User: The target is a Roadblock/LAMTOR2 domain-containing protein from Desulforapulum autotrophicum.

Target sequence: MMDWVLSICSAMGRVKGVDQYILVDSRGNILAHQMEKPESISPLVHSCGRRLSALGGENFIHAVFLRKNNRNLLIFPVGIYHLGVIKQAGMENAQVADAVMECLNRHSAKGA

Starting minibinder, 72 residues: NLSKKEKKIIKKYIKDTEKEAKKIVKETLEEFSEKGEAEDFGPPIDIDKDISVLAIPNIPPKELLKKIKKLN

In silico complex, binder last:
């Protein structure tokens, strides 16, 4: 098990505005999660994350906000990994995205 | 130190890449809907209402501007 995955898991549960999360690798495997139905969400997170990472390349990270059926799913393509976050109700998307990005930057492999 | 004109160029590029990302997400959701895989998201989504994207620059603004100028 990779040490940074454990670090992200311990930190992501403490990020303000994060209710649930899922971390998916480049092959679509679930590396970690705190989510009720991870298998129903992981394919979407993987597919969106992979395509968005290809679009952004080294220039951009594209954070996506999906609102459906009273759920707010945020998708963050981070290098070869893809993070899905269910946002807590009553929090602004931009505020949660900022908090998640701060957490990811604190724990990311900076040798990219 | 970017000029006001240079900042506008970068802003437009950011908005353009956000629009492209939104199209990618829309296409992905449509593909999942066609396969019956996006059940947790229910009936057809109002893509313009239910999707937004934030493009976060990952390189310095002057380097980004240089890359934008190479495209044209």
């Amino acid at each position: 098990m990779m040490d940074w995955v454990l670090s992200i898991c311990s930190a992501m549960g403490r990020v303000k505005g994060v209710d649930q999360y899922i971390l998916v690798d480049s092959r679509g495997n679930i590396l970690a999660h705190q989510m009720e139905k991870p298998e129903s969400i992981s394919p979407l997170v993987h597919s969106c994350g992979r395509r968005l990472s290809a679009l952004g390349g080294e220039n951009f990270i594209h954070a996506v906000f999906l609102r459906k059926n009273n759920r707010n799913l945020l998708i963050f393509p981070v290098g070869i990994y893809h993070l899905g976050v269910i946002k807590q109700a009553g929090m602004e998307n931009a505020q949660v995205a900022d908090a998640v990005m701060e957490c990811l930057n604190r724990h990311s492999a900076k040798g990219a | 130190n970017l000029s006001k004109k240079e900042k506008k160029i970068i802003k437009k590029y950011i908005k353009d890449t956000e629009k492209e990302a939104k199209k990618i997400v829309k296409e992905t959701l449509e593909e999942f809907s066609e396969k019956g895989e996006a059940e947790d998201f229910g009936p057809p989504i109002d893509i313009d209402k239910d999707i937004s994207v934030l493009a976060i620059p990952n390189i310095p603004p002057k380097e980004l501007l240089k890359k934008i100028k190479k495209l044209n």

How does this design sit on the target?

Model: Its first helix lies across target Leu44, Cys48, Leu52 and Leu55, and its strand pairs with the target's strand through Ile61, Ala63 and Phe65. Several binder side chains surround target Phe60, while binder Phe41 reaches from a loop to target Leu66 and Leu73. All structures here are modeled, so every effect on binding is a prediction, not a measurement.

User: What happens with the binder edits Ser52Glu and Pro57Leu?

Model: The pair is predicted to be helpful and becomes the baseline. Glu52 keeps the backbone bond to target Phe65, now also lying against that residue and hydrogen bonding to target Asn93. Leu57 touches target Phe60 as proline did, though leucine may suit a strand better.

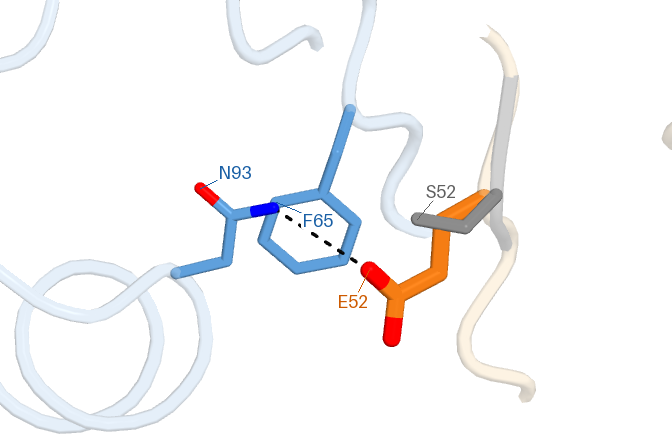
Ser52Glu is shown near target Phe65 and Asn93, with the old side chain gray, the new one orange and target residues blue. These views use one predicted model apiece and draw its polar contacts as dashes; the text goes by what most predictions agree on, which may be fewer bonds.

User: What about Glu37Tyr with Asp40Glu?

Model: They are predicted to be harmless but no improvement, so the baseline stays. Tyr37 reaches target Pro43, and Glu40 forms a salt bridge with target Arg71. Binder Phe41 loses contact with target Lys68, which may offset those gains.

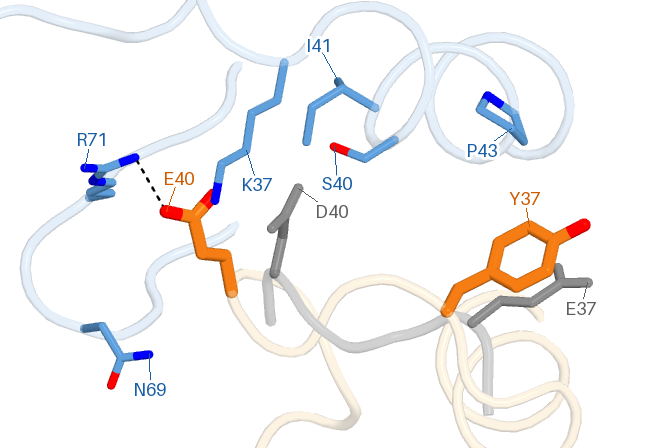
Glu37Tyr and Asp40Glu are shown near target Pro43, Asn69 and Arg71.

User: And Glu52Ser with Ile59Val?

Model: This step comes out about level in the prediction and is not kept. Ser52 retains only the backbone bond to target Phe65, while Val59 meets target Asn59 as isoleucine did. Glutamate's extra contacts look dispensable, although the accompanying edit clouds the comparison.

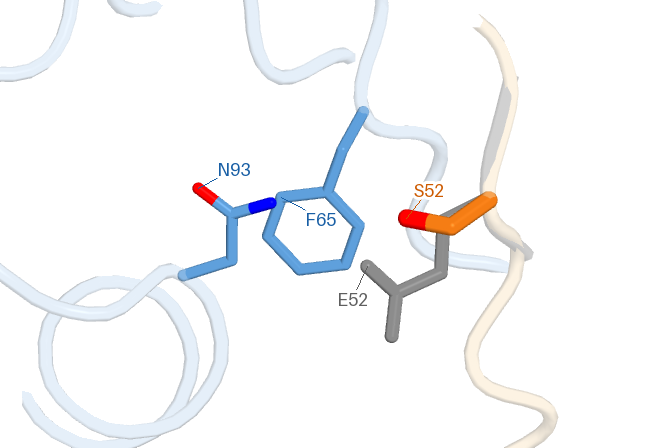
Glu52Ser is shown with target Phe65 and Asn93.

User: How do Ile56Val and Leu64Val fare?

Model: They come out behind in the prediction. Val56 keeps its backbone bond but no longer rests against target Ile61 and Met101, and Val64 loses target Phe60. The shorter side chains probably leave hydrophobic surface uncovered.

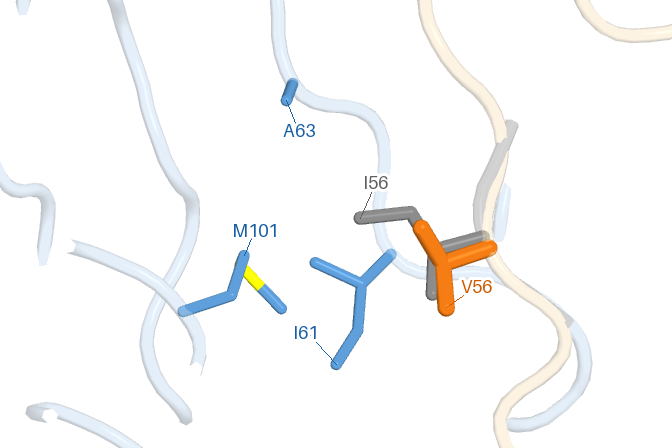
Ile56Val is shown beside target Ile61, Ala63 and Met101.

User: What do Ala55Leu and Glu63Lys do?

Model: Together they come out ahead in the prediction and are carried forward. Binder Leu55 spans target Phe60 and His62, where alanine reached only Phe60. Lys63 makes a salt bridge with target Glu58, replacing a like charge that had no lasting contact. Fuller packing, charge pairing or both could be responsible.

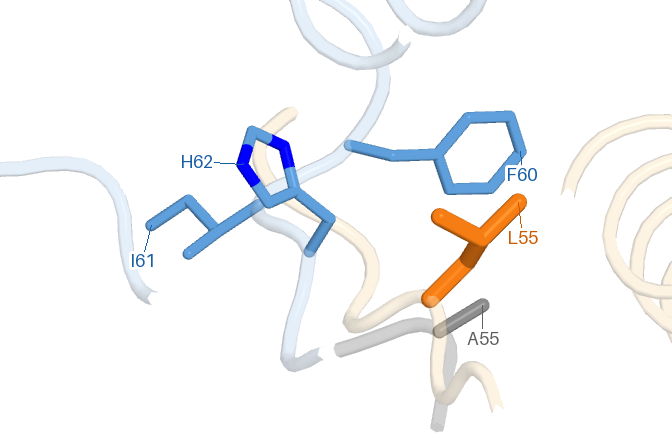
Ala55Leu is shown with target Phe60, Ile61 and His62.

User: What about Thr28Tyr and Phe41Asp?

Model: The pair is predicted to be very harmful. Tyr28 touches more of the target's helix but loses threonine's hydrogen bond to target Arg51. Asp41 gives up the ring's contacts with target Leu66, Arg71 and Leu73, a largely greasy patch that probably suits a small charged residue poorly.

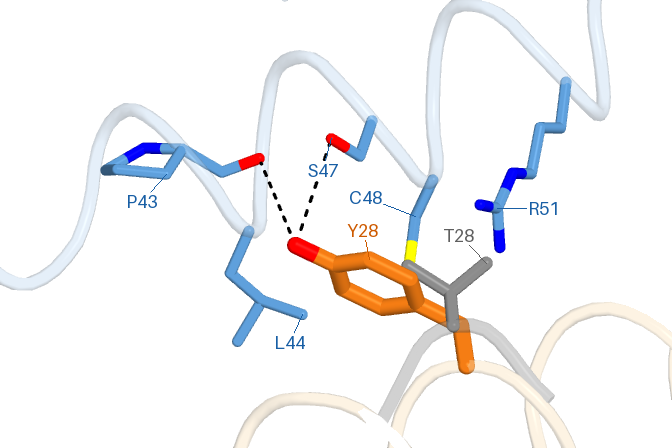
Thr28Tyr is shown near target Pro43, Leu44, Ser47, Cys48 and Arg51.

User: And Leu54Lys with Leu55Ser?

Model: In the prediction, this step comes out behind. Lys54 adds contact with target Phe65 and a salt bridge to target Asp98, and Ser55 hydrogen bonds to target His62. These gains may not repay the loss of leucine's packing against that histidine.

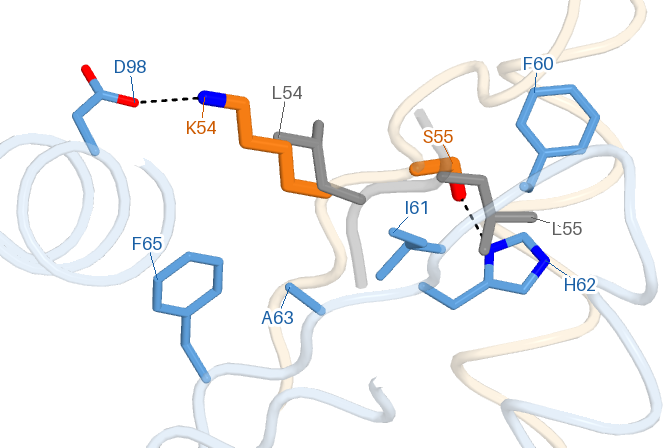
Leu54Lys and Leu55Ser are shown with target Phe60, His62, Phe65 and Asp98.

User: How about Lys49Gln and Leu57Phe?

Model: They come out far behind in the prediction. Position 49 still only grazes target Arg67, and position 57 still meets target Phe60, so the local contacts explain little. Elsewhere, binder Phe41 loses target Leu66, and binder Lys63 loses its salt bridge.

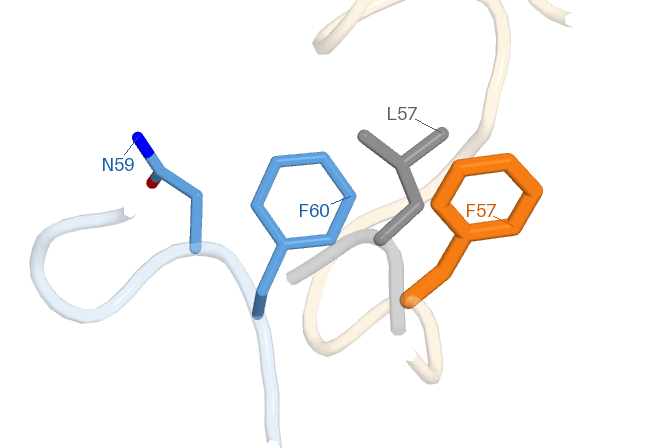
Leu57Phe is shown beside target Asn59 and Phe60.

User: What comes of Glu39Val and Asn58Tyr?

Model: This step is predicted to be strongly harmful. Val39 merely brushes the target. Tyr58 reaches target Met101 but gives up asparagine's contact with target Phe60 and its hydrogen bond to the backbone of target Glu58. The compact polar residue may fit this loop better.

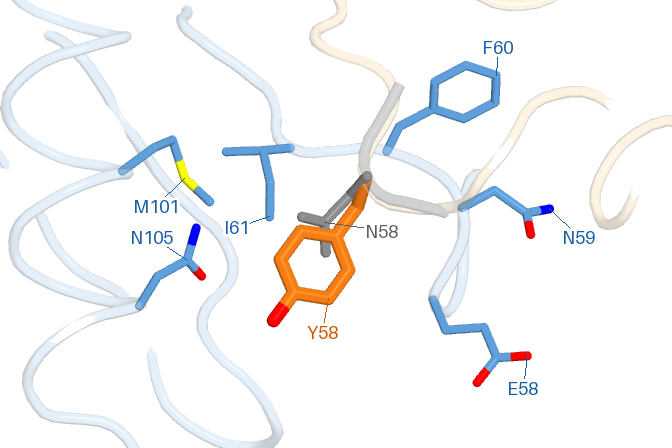
Asn58Tyr is shown near target Glu58, Phe60, Ile61 and Met101, with the old binder laid onto the new pose.

User: And Ala21Met with Leu55Phe?

Model: The prediction puts them far behind. Met21 presses on target Leu52, Leu55 and His62, where alanine made little contact, and Phe55 keeps leucine's partners. Two larger residues beside target His62 may crowd the interface, which would fit binder Val25 losing target Val64.

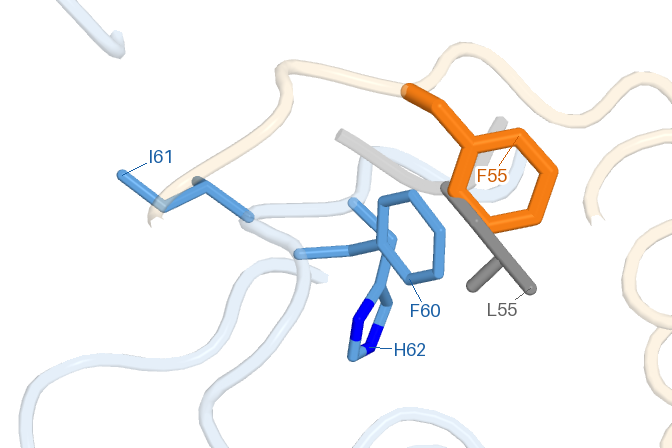
Leu55Phe is shown with target Phe60, Ile61 and His62.

User: What about Ile24Ala and Leu54Phe?

Model: They are predicted to be very harmful. Ala24 keeps target Arg51 but no longer reaches target Leu52 and Leu55. Phe54 gains target Phe65 and Ala94, which apparently cannot make up for thinner packing between the helices.

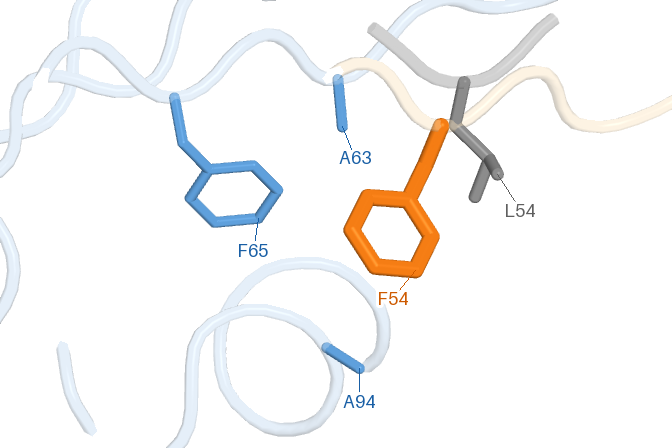
Leu54Phe is shown near target Ala63, Phe65 and Ala94.

User: How do Ala21Arg and Thr28Met do?

Model: The design comes out far behind in the prediction, and the binder shifts on the target. Arg21 lies against target Leu55 and His62, while Met28 touches target Arg51 without threonine's hydrogen bond. Binder Ile14 and Ile24 each lose a hydrophobic contact, suggesting that added bulk displaces the helix.

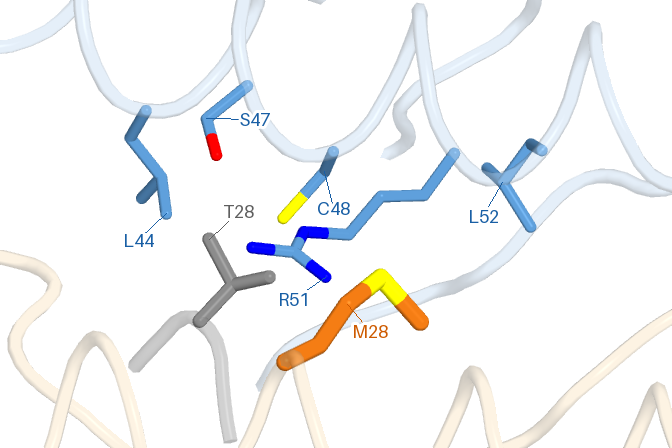
Thr28Met is shown beside target Ser47, Cys48 and Arg51.

User: And Val25Thr with Lys67Asn?

Model: These edits are predicted to be harmful. Thr25 trades target Leu52 and Val64 for Cys48 and Leu66, bringing a hydroxyl into nonpolar surroundings. Asn67 hydrogen bonds to target Glu58 and Asn59 but cannot form lysine's salt bridge. Either change could be costly.

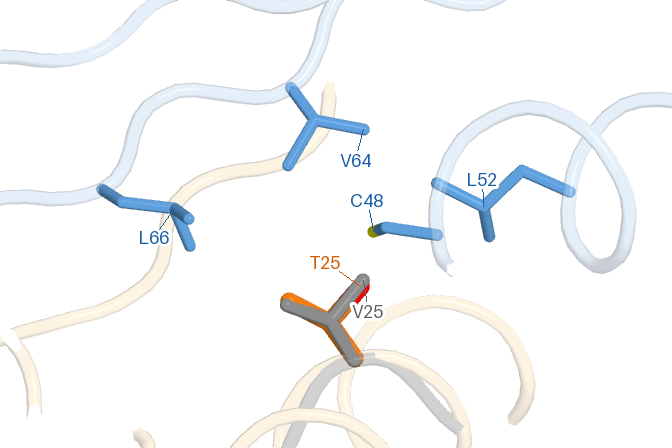
Val25Thr is shown among target Cys48, Leu52, Val64 and Leu66.

User: What do Leu55Ile and Ile56Thr do?

Model: They fall far behind in the prediction. Ile55 only skims target Phe60 and loses His62, and the backbone bond from position 56 moves from target Ile61 to Phe60. Binder Tyr13 and Ile14 also leave that ring, so altered strand pairing may unsettle the whole cluster.

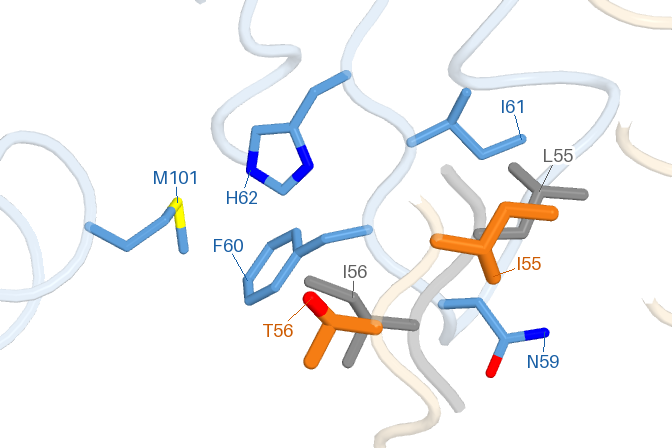
Leu55Ile and Ile56Thr are shown with target Phe60, Ile61 and His62.

User: How about Pro43Tyr and Glu52Gln?

Model: The pair is predicted to be harmful. Gln52 keeps glutamate's contacts with target Phe65, while Tyr43 finds no lasting partner where proline grazed target Lys68. Binder Asp40 loses its bonds to target Asn69 and Arg71, perhaps because proline helps shape the loop.

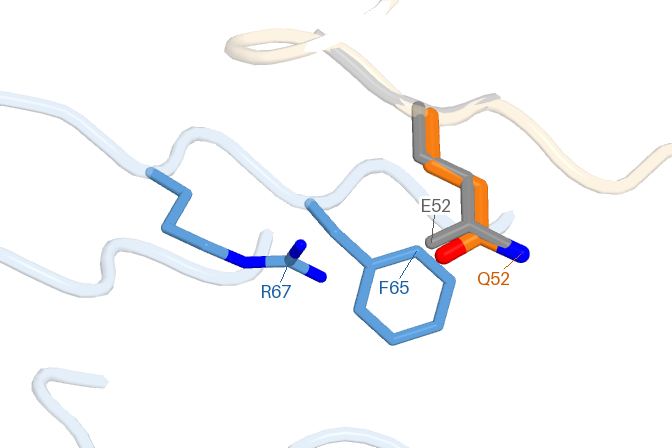
Glu52Gln is shown near target Phe65 and Arg67.

User: And Glu52Pro with Leu55Ala?

Model: This step comes out far behind in the prediction, with the binder sitting differently. Proline has no amide hydrogen, and the backbone bond to target Phe65 disappears. Ala55 loses leucine's packing against target Phe60 and His62, so the strand probably loosens in both places.

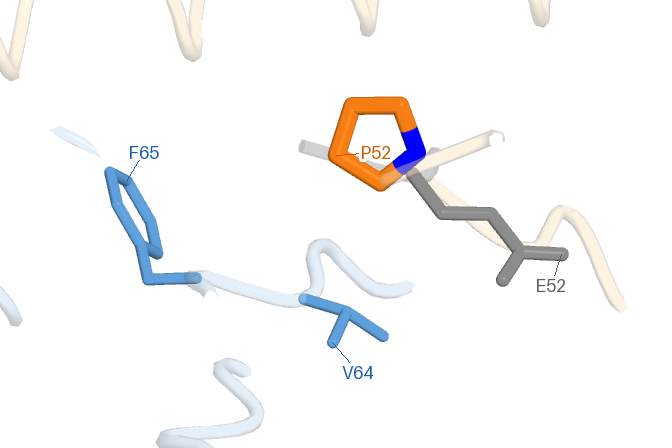
Glu52Pro is shown beside target Val64 and Phe65.

User: What about Ile24Phe and Ile59Asn?

Model: Together they are predicted to be strongly harmful. Phe24 keeps target Arg51 and Leu55 but misses Leu52, perhaps because a flat ring fits less snugly. Binder Asn59 exchanges packing against target Glu58 and Asn59 for a hydrogen bond to the latter, and binder Lys63 loses its salt bridge.

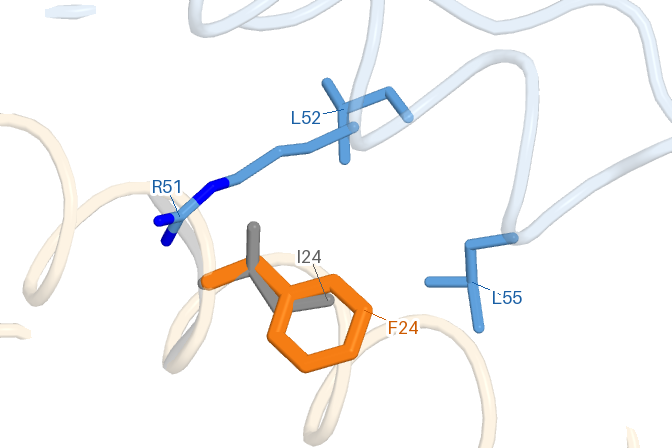
Ile24Phe is shown with target Arg51, Leu52 and Leu55.

User: What do Glu37Tyr and Asp40Glu do on the current baseline?

Model: Here they are predicted to be helpful, and both are kept. Tyr37 lies against target Ser40 and Pro43, where glutamate had no stable partner, and binder Ala38 gains hydrogen bonds to that serine. Glu40 keeps the backbone bond to target Asn69 but loses the salt bridge to Arg71. The loop may simply sit better. The same pair makes no difference before Ala55Leu and Glu63Lys, so its effect appears to depend on the surrounding design.

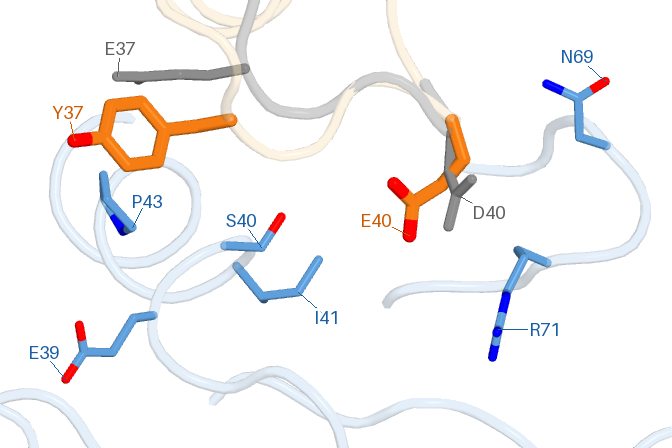
Glu37Tyr and Asp40Glu are shown near target Ser40, Pro43, Asn69 and Arg71.

User: Which design is best overall?

Model: The one carrying Glu37Tyr, Asp40Glu, Ser52Glu, Ala55Leu, Pro57Leu and Glu63Lys. It comes out far ahead of the start in the prediction, with a confidently modeled interface.

Its sequence: NLSKKEKKIIKKYIKDTEKEAKKIVKETLEEFSEKGYAEEFGPPIDIDKDIEVLLILNIPPKKLLKKIKKLN

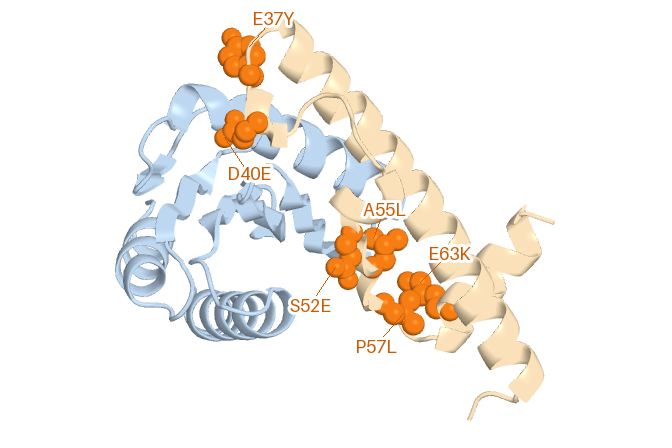
The final complex is shown with the target pale blue, the binder pale orange and side chains that differ from the start as orange spheres.

User: What does this target want from a binder?

Model: Since the edits come in pairs, preferences at single positions are inferences. The predictions favor a strand whose positions 52, 54 and 56 pair with target Phe65, Ala63 and Ile61. Around target Phe60, they favor binder Leu55, Ile56 and Leu57, followed by a compact, hydrogen-bonding Asn58.

On the binder's first helix, they favor a small Ala21, aliphatic Ile24 and Val25 against target Leu52, and Thr28 bonding to target Arg51. At the edges, they favor aromatic Tyr37 by target Pro43, Phe41 by target Leu66 and Leu73, and lysines at 63 and 67 facing target Glu58.

They disfavor shrinking the hydrophobic anchors or making them polar, adding bulk at binder positions 21, 24, 28, 55, 57 or 58, and placing proline where the strand needs a backbone hydrogen bond.